Side-chain edits to a minibinder against a Methanosarcina HD/PDEase domain protein

The target is an HD/PDEase domain-containing protein from Methanosarcina, represented by a sequence that may be a single domain of it: MNSINMTIRQAIEFGTKAHADQLDDAGNNYFMAHCWQVYEIIKILYPEDFELQAASLLHDTLEYTDTTYKNLVTTFGEDVANLVREVTHERKEDDTGWYFPHLHSIRGVVLKFADRTSNLSRMEGVWDAEKIEKYIKKSKFWQSEDI

The site is mostly helical and spans target residues I41 to P47 and parts of I106 to I147. All statements about binding rest on computation rather than experiment, and the structures are likewise models.

The starting design is a 94-residue minibinder: SRKRELLEELINYEKRQFIRFLKIFLQEENEESESDYKTSEEIDDLAYELLDKLKEAGKDGDNEKAFQITKQYFDNDKTPYTIVLMHNKYFGIL

In silico complex, binder last:
Amino acid sequence: MNSINMTIRQAIEFGTKAHADQLDDAGNNYFMAHCWQVYEIIKILYPEDFELQAASLLHDTLEYTDTTYKNLVTTFGEDVANLVREVTHERKEDDTGWYFPHLHSIRGVVLKFADRTSNLSRMEGVWDAEKIEKYIKKSKFWQSEDI
Amino acid sequence: SRKRELLEELINYEKRQFIRFLKIFLQEENEESESDYKTSEEIDDLAYELLDKLKEAGKDGDNEKAFQITKQYFDNDKTPYTIVLMHNKYFGIL
């Protein structure tokens, strides 16, 4: 019997259901194509941080699904729910379009960087110019190199 | 073309942000050290040094060279492996 952390098993089941009908731009199942890649990166970097690993599997549930912050707290606790919220963007209609007002922890930054790594690896030959431009706008959460 | 220009803009932005990512790992290594803490300036210097060496190894497409270079900065193999993996995904499409 393979040994799988209970929190990770629950995150896999939750994320699979939440993204069940979602495809990426290449037509692949979103959870298995994207969320899984982010999880694999985080697992290698932080093999004992099961909350961060769970958050990696769930990182787009607040963004793209009917999942609420309360749903995440109830199932996974506040640490997981807060990490997912840290990497969930909000729209700024009067300034930059999108930004991440809750992003503040080192764990959250690493999670977001893993998220971007997966996106960059999957965009080649797939994303159109409009999607790339929108993604550039969302990149403003990264401070300039001068800060 | 417009798409190509946007990709170059995004990749250049991500190159600048990769320094911050390297600093995170170098700082975590520094804080886990029992005997030798580096200053913020020393961490900055190491991050830029490592990025420059990774760019040179990337010109050759030599993942083993990149790994051996990165391994010199850490006391474990998993962090260098992950850094090289992420560097390749960020910059291997250049």
């Amino acid at each position: 019997m393979n040994s799988i952390n209970m929190t990770i098993r629950q995150a896999i089941e939750f994320g699979t259901k939440a993204h069940a009908d979602q495809l990426d731009d290449a037509g692949n199942n979103y959870f298995m194509a994207h969320c899984w890649q982010v999880y694999e990166i985080i697992k290698i970097l932080y093999p004992e941080d099961f909350e961060l690993q769970a958050a990696s599997l769930l990182h787009d549930t607040l963004e793209y699904t009917d999942t609420t912050y309360k749903n995440l707290v109830t199932t996974f606790g506040e640490d997981v729910a807060n990490l997912v919220r840290e990497v969930t963007h909000e729209r700024k209609e009067d300034d930059t379009g999108w930004y991440f007002p809750h992003l503040h922890s080192i764990r959250g930054v690493v999670l977001k960087f893993a998220d971007r790594t997966s996106n960059l690896s999957r965009m080649e030959g797939v994303w159109d110019a409009e999607k790339i431009e929108k993604y550039i706008k969302k990149s403003k959460f990264w401070q300039s190199e001068d800060i | 073309s417009r798409k190509r220009e946007l990709l170059e803009e995004l990749i250049n932005y991500e190159k600048r942000q990769f320094i911050r990512f390297l600093k995170i790992f170098l700082q975590e290594e520094n804080e886990e050290s029992e005997s030798d803490y580096k200053t913020s300036e020393e961490i900055d210097d190491l991050a830029y040094e490592l990025l420059d060496k990774l760019k040179e190894a990337g010109k050759d497409g030599d993942n083993e060279k990149a790994f051996q270079i990165t391994k010199q900065y850490f006391d474990n193999d998993k962090t260098p492996y992950t850094i090289v993996l992420m560097h390749n995904k960020y910059f291997g499409i250049l």

This design cannot be placed reliably on the target. Each trial edits the running best and is compared with it. Edits always refer to the binder, and target residues are marked as such.

Trial 1, L6M/F21K, is predicted to weaken binding. In helix 1, a leucine becomes more flexible and an aromatic ring gives way to a charge. Neither design has a dependable pose, so contacts cannot explain the result.

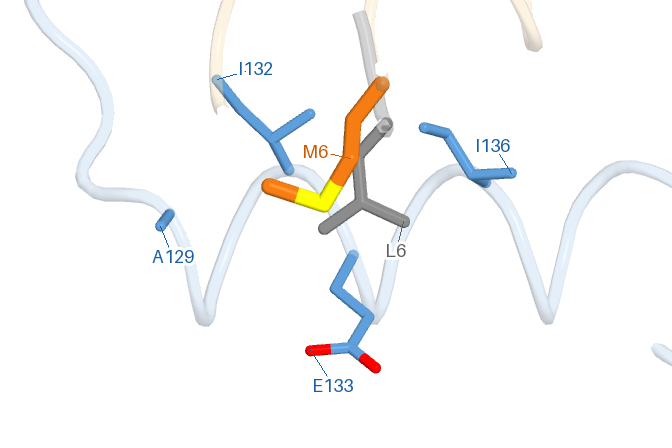
L6M near target A129, I132, E133 and I136, with the old side chain gray, the new one orange and target residues blue. Throughout, dashed lines are the polar contacts of just the one model drawn; only those that persist from model to model count as bonds in the text.

With Q17G/R20K/T82V in trial 2, the modelled interaction gets much stronger, and this becomes the running best. A pose now emerges. In helix 1, G17 grazes target F113 and W142, while K20 lies against target W142 and I147 and hydrogen-bonds to the target backbone at S144 and I147. In helix 4, V82 meets the similarly nonpolar target I44 and L45. No single edit can take the credit.

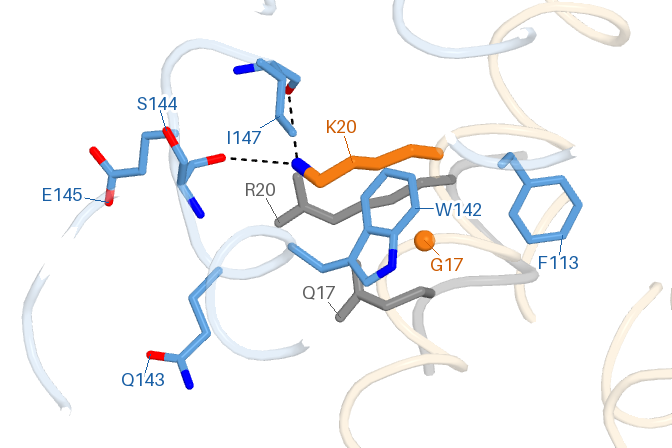
R20K and Q17G near target F113, W142, S144 and I147.

Trial 3, G17Q/K78Q, is predicted to be strongly deleterious. Q17 presses on target F113 and F141, where glycine only skimmed the surface. In helix 4, position 78 trades faint contacts with target I44, L45 and P47 for one with target Y46. Binder E14 loses target R116 and S139, suggesting that bulk at 17 displaces helix 1, although the edits are not separated.

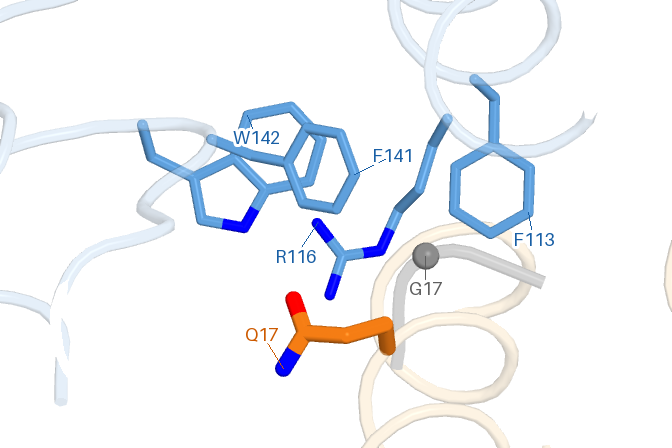
G17Q near target F113, R116, F141 and W142.

In trial 4, R16M/F25M is predicted to strengthen binding, and both helix 1 edits are kept. M16 retains arginine's contacts with target W142 and Q143, while M25 touches target L45, Y46 and V110 more lightly than phenylalanine did. Binder E28 gains packing and a hydrogen bond with target Y46. Removing the ring may make room for this, but either edit could be responsible.

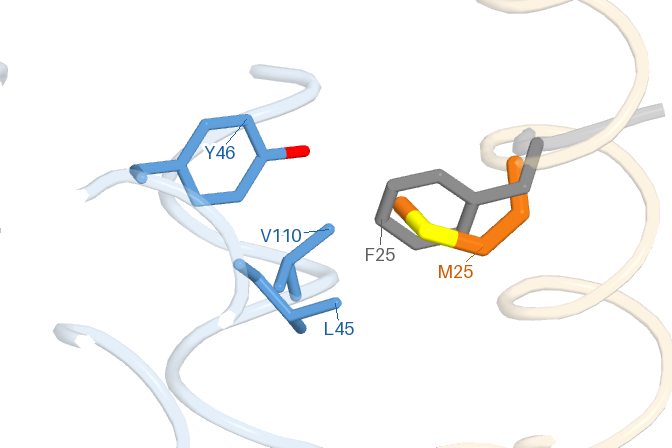
F25M near target L45, Y46 and V110.

The K20E/I93Y variant of trial 5 is expected to be a much weaker binder. E20 keeps none of lysine's packing or backbone hydrogen bonds, and loop residue 93 loses its slight contact with target L120 and M123. The pose shifts, and binder Y13 leaves target I136, S139 and Q143. Charge reversal at 20 is a plausible cause, though the tyrosine may contribute.

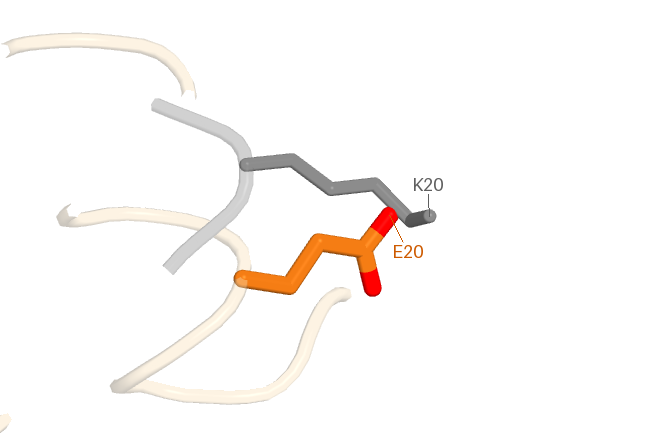
K20E, with the old binder laid onto the new pose and no target residue close enough to draw.

Trial 6 makes G17M alone, and the modelled interaction gets weaker. Methionine rests on target F113, R116 and W142, yet binder E14 loses its packing against target R116 and its hydrogen bonds to target S139 and W142. A side chain here apparently gains contact at a neighbour's expense.

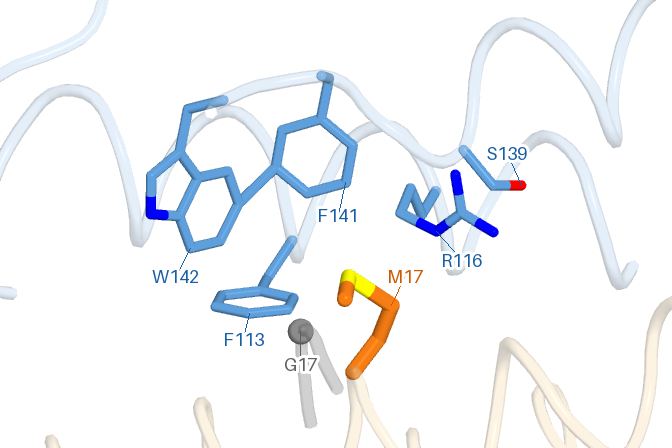
G17M near target F113, R116, S139 and W142.

In trial 7, Y90N is predicted to be beneficial and joins the running best. The smaller helix 4 residue still contacts target F113 and L120 and adds a hydrogen bond to target T117, whose hydroxyl probably suits the short amide. Elsewhere, binder K78 gains a hydrogen bond to the backbone of target L45, while binder E14 loses its bond to target S139.

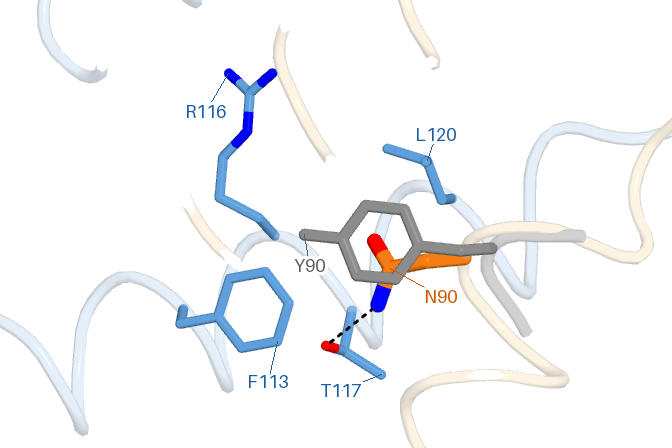
Y90N near target F113, R116, T117 and L120.

Trial 8, K89H, is predicted to be neutral and is not kept. Histidine lies against target T117 and S121 from helix 4, as lysine did. Binder K78 loses its backbone hydrogen bond, which suggests that this bond matters little.

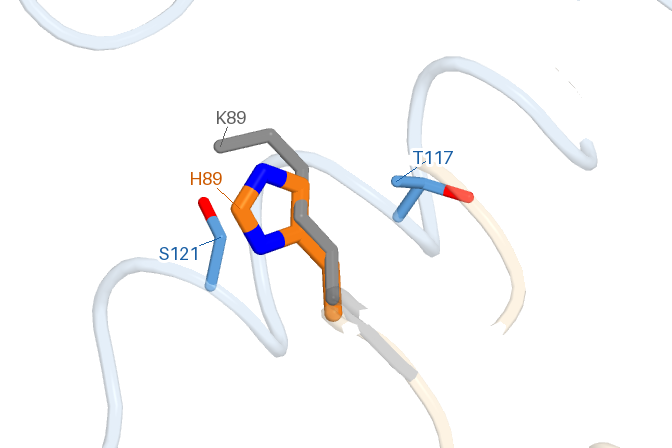
K89H near target T117 and S121.

With M16Q/K20M/M86K in trial 9, the modelled interaction gets far weaker. Position 16 loses target Q143. M20 still touches target W142 and I147 but cannot donate lysine's hydrogen bonds. In helix 4, K86 keeps target I41 and T117 but loses target F113 and A114. Both the missing bonds and a charge on this largely hydrophobic patch could be costly.

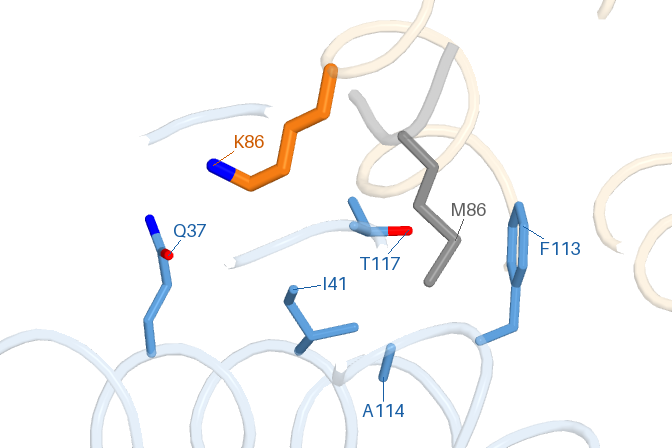
M86K near target I41, F113, A114 and T117.

Trial 10, E14M/I24V/E28K, is predicted to weaken binding greatly. Along helix 1, M14 gives up the salt bridge to target R116, V24 no longer reaches target V109, and K28 touches target Y46 without glutamate's hydrogen bond. The lost polar interactions may matter most, but this trial alone cannot show that.

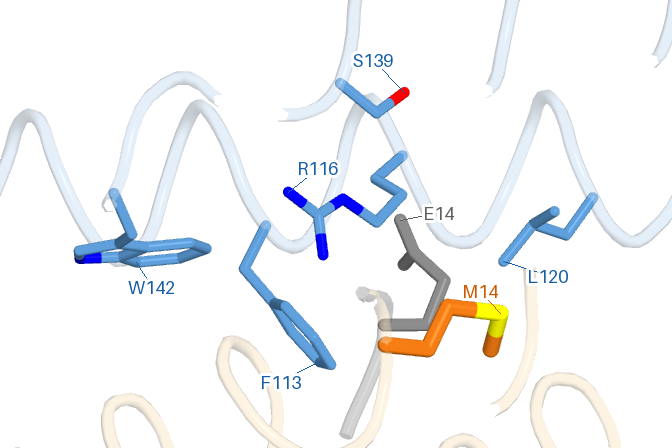
E14M near target F113, R116, L120 and S139.

In trial 11, G17M/K78F is expected to give a far weaker binder. The pose becomes uncertain, so the new contacts cannot be read. G17M was already unfavorable alone, and phenylalanine at 78 cannot reproduce lysine's hydrogen bond to target L45, though its share of the loss is unknown.

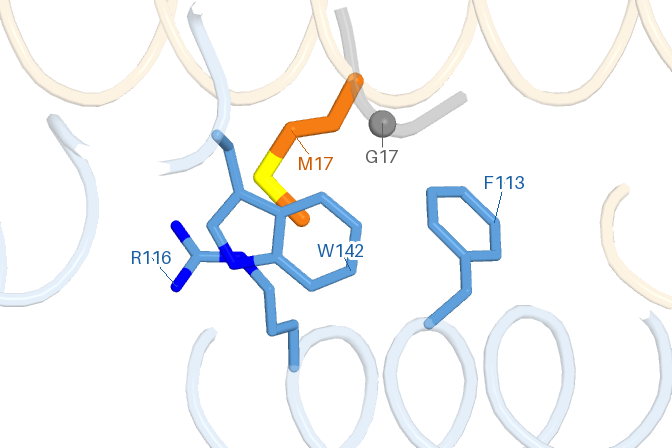
G17M near target F113, R116 and W142.

Trial 12, M16I/K89R, leaves the modelled interaction about the same, and the running best stands. I16 keeps target W142 but not Q143, and R89 preserves the contacts with target T117 and S121. Both positions seem to accept some variation.

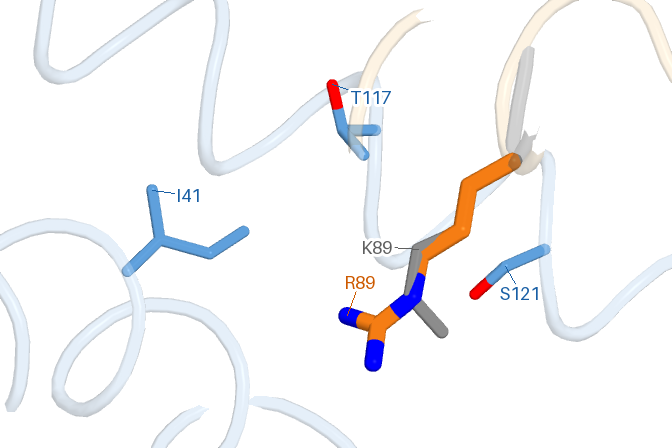
K89R near target I41, T117 and S121.

In trial 13, I24V is predicted to be neutral and is not carried forward. The shorter side chain loses target V109 but stays on target I106 and V110, which apparently suffices. This points to E14M, E28K or both as the main source of the loss in trial 10.

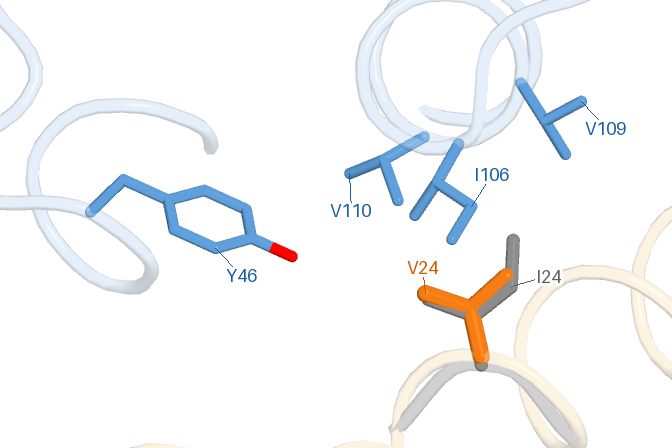
I24V near target Y46, I106, V109 and V110.

Trial 14, K3L/L6M/E9K, is predicted to be strongly deleterious. Before these edits to the start of helix 1, K3 hydrogen-bonds to the backbone of target W127, L6 sits on target A129, E133 and I136, and E9 also touches target I136. Afterwards the binder has no reliable placement. This segment may anchor the helix, but the edits cannot be judged individually.

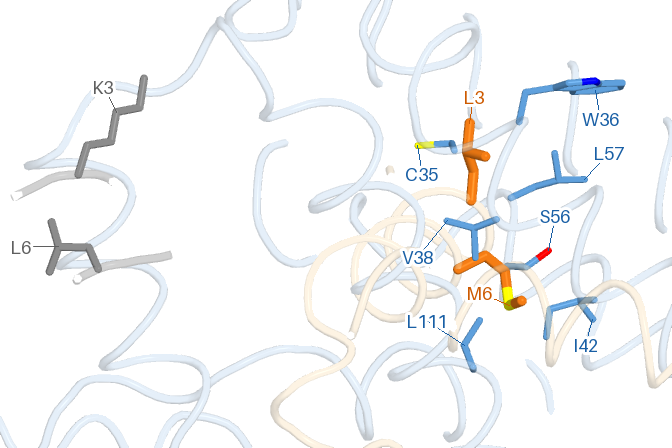
L6M and K3L, with the variant laid onto the earlier design's pose, near target C35, W36, V38 and I42.

With L6H in trial 15, the modelled interaction gets much weaker. This edit alone leaves the pose unresolved. Leucine's branched, nonpolar shape probably fits the surface around target A129 and I136 better than a polar ring does. Both variants containing L6M also fared poorly, although neither isolates that edit.

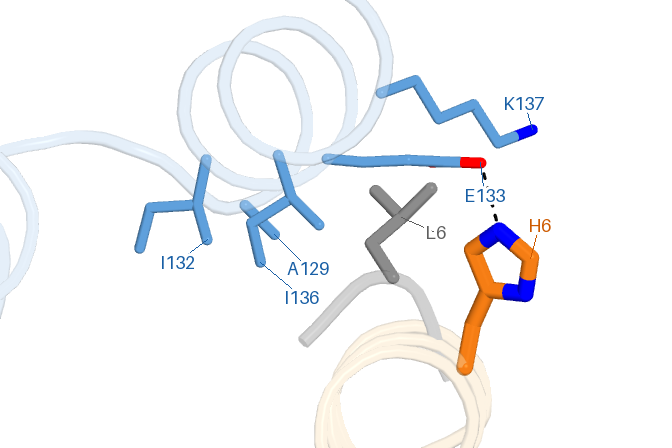
L6H near target A129, I132, E133 and I136.

Trial 16, K20D, is predicted to weaken binding sharply. Aspartate only brushes target W142 and loses the backbone hydrogen bonds to target S144 and I147. Together with the glutamate and methionine variants, this suggests that the position needs both a long stem for packing and a positive tip that donates hydrogen bonds.

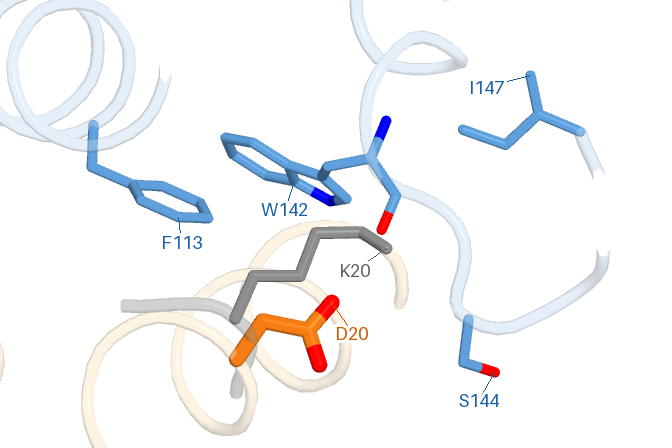
K20D near target F113, W142, S144 and I147.

The L10Y variant of trial 17 is expected to be a much weaker binder. Tyrosine keeps leucine's contacts with target L120, M123, Y135 and I136 and adds a hydrogen bond to target R116. However, binder E14 loses target L120, and binder K20 loses its bond to target S144. The ring may be too large for this pocket, disturbing the rest of helix 1.

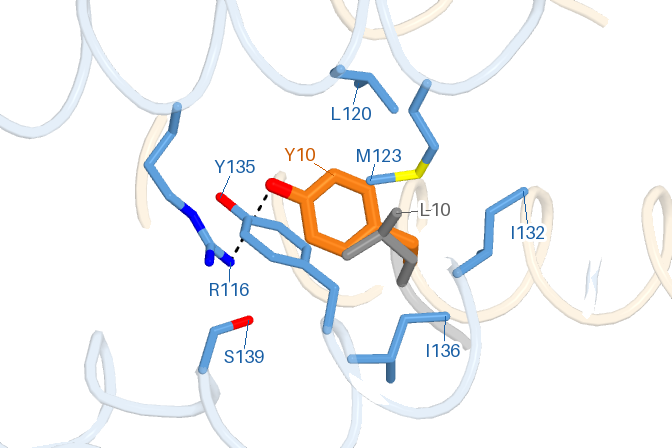
L10Y near target R116, L120, M123, Y135 and I136.

The overall best is the trial 7 design, which carries R16M/Q17G/R20K/F25M/T82V/Y90N and is predicted to bind far more strongly than the start: SRKRELLEELINYEKMGFIKFLKIMLQEENEESESDYKTSEEIDDLAYELLDKLKEAGKDGDNEKAFQITKQYFDNDKTPYVIVLMHNKNFGIL

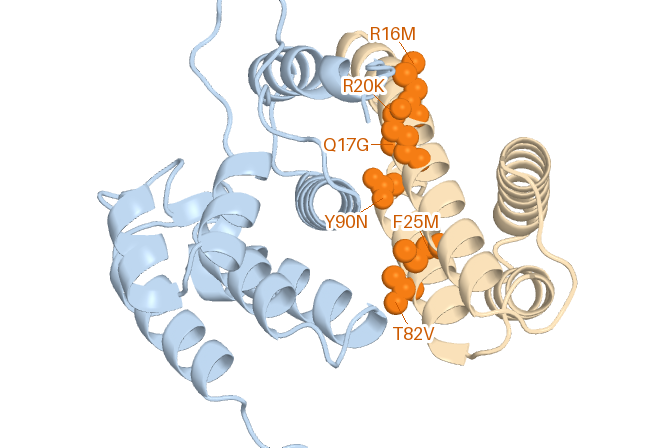
The final complex, with the target pale blue, the binder pale orange and side chains that differ from the start as orange spheres.

The predictions favor a binder that covers the target's hydrophobic surface with helices 1 and 4. On helix 1, they favor leucines at 6 and 10 around target I136, glycine at 17 opposite target F113 and W142, and lysine at 20 to reach the target backbone at S144 and I147. Glutamates at 14 and 28 pair with target R116 and Y46, though their effects are not separated. Binder Y13, F18 and F21 supply aromatic packing. On helix 4, nonpolar V82 and M86 cover the region around target I41, I44 and L45, and asparagine is preferred to tyrosine at 90, beside target T117. Binder positions 16, 24 and 89 tolerate modest changes. The predictions disfavor bulk at 17, a large ring at 10, a polar ring at 6 and an acid at 20, and, less certainly, a charge at 86.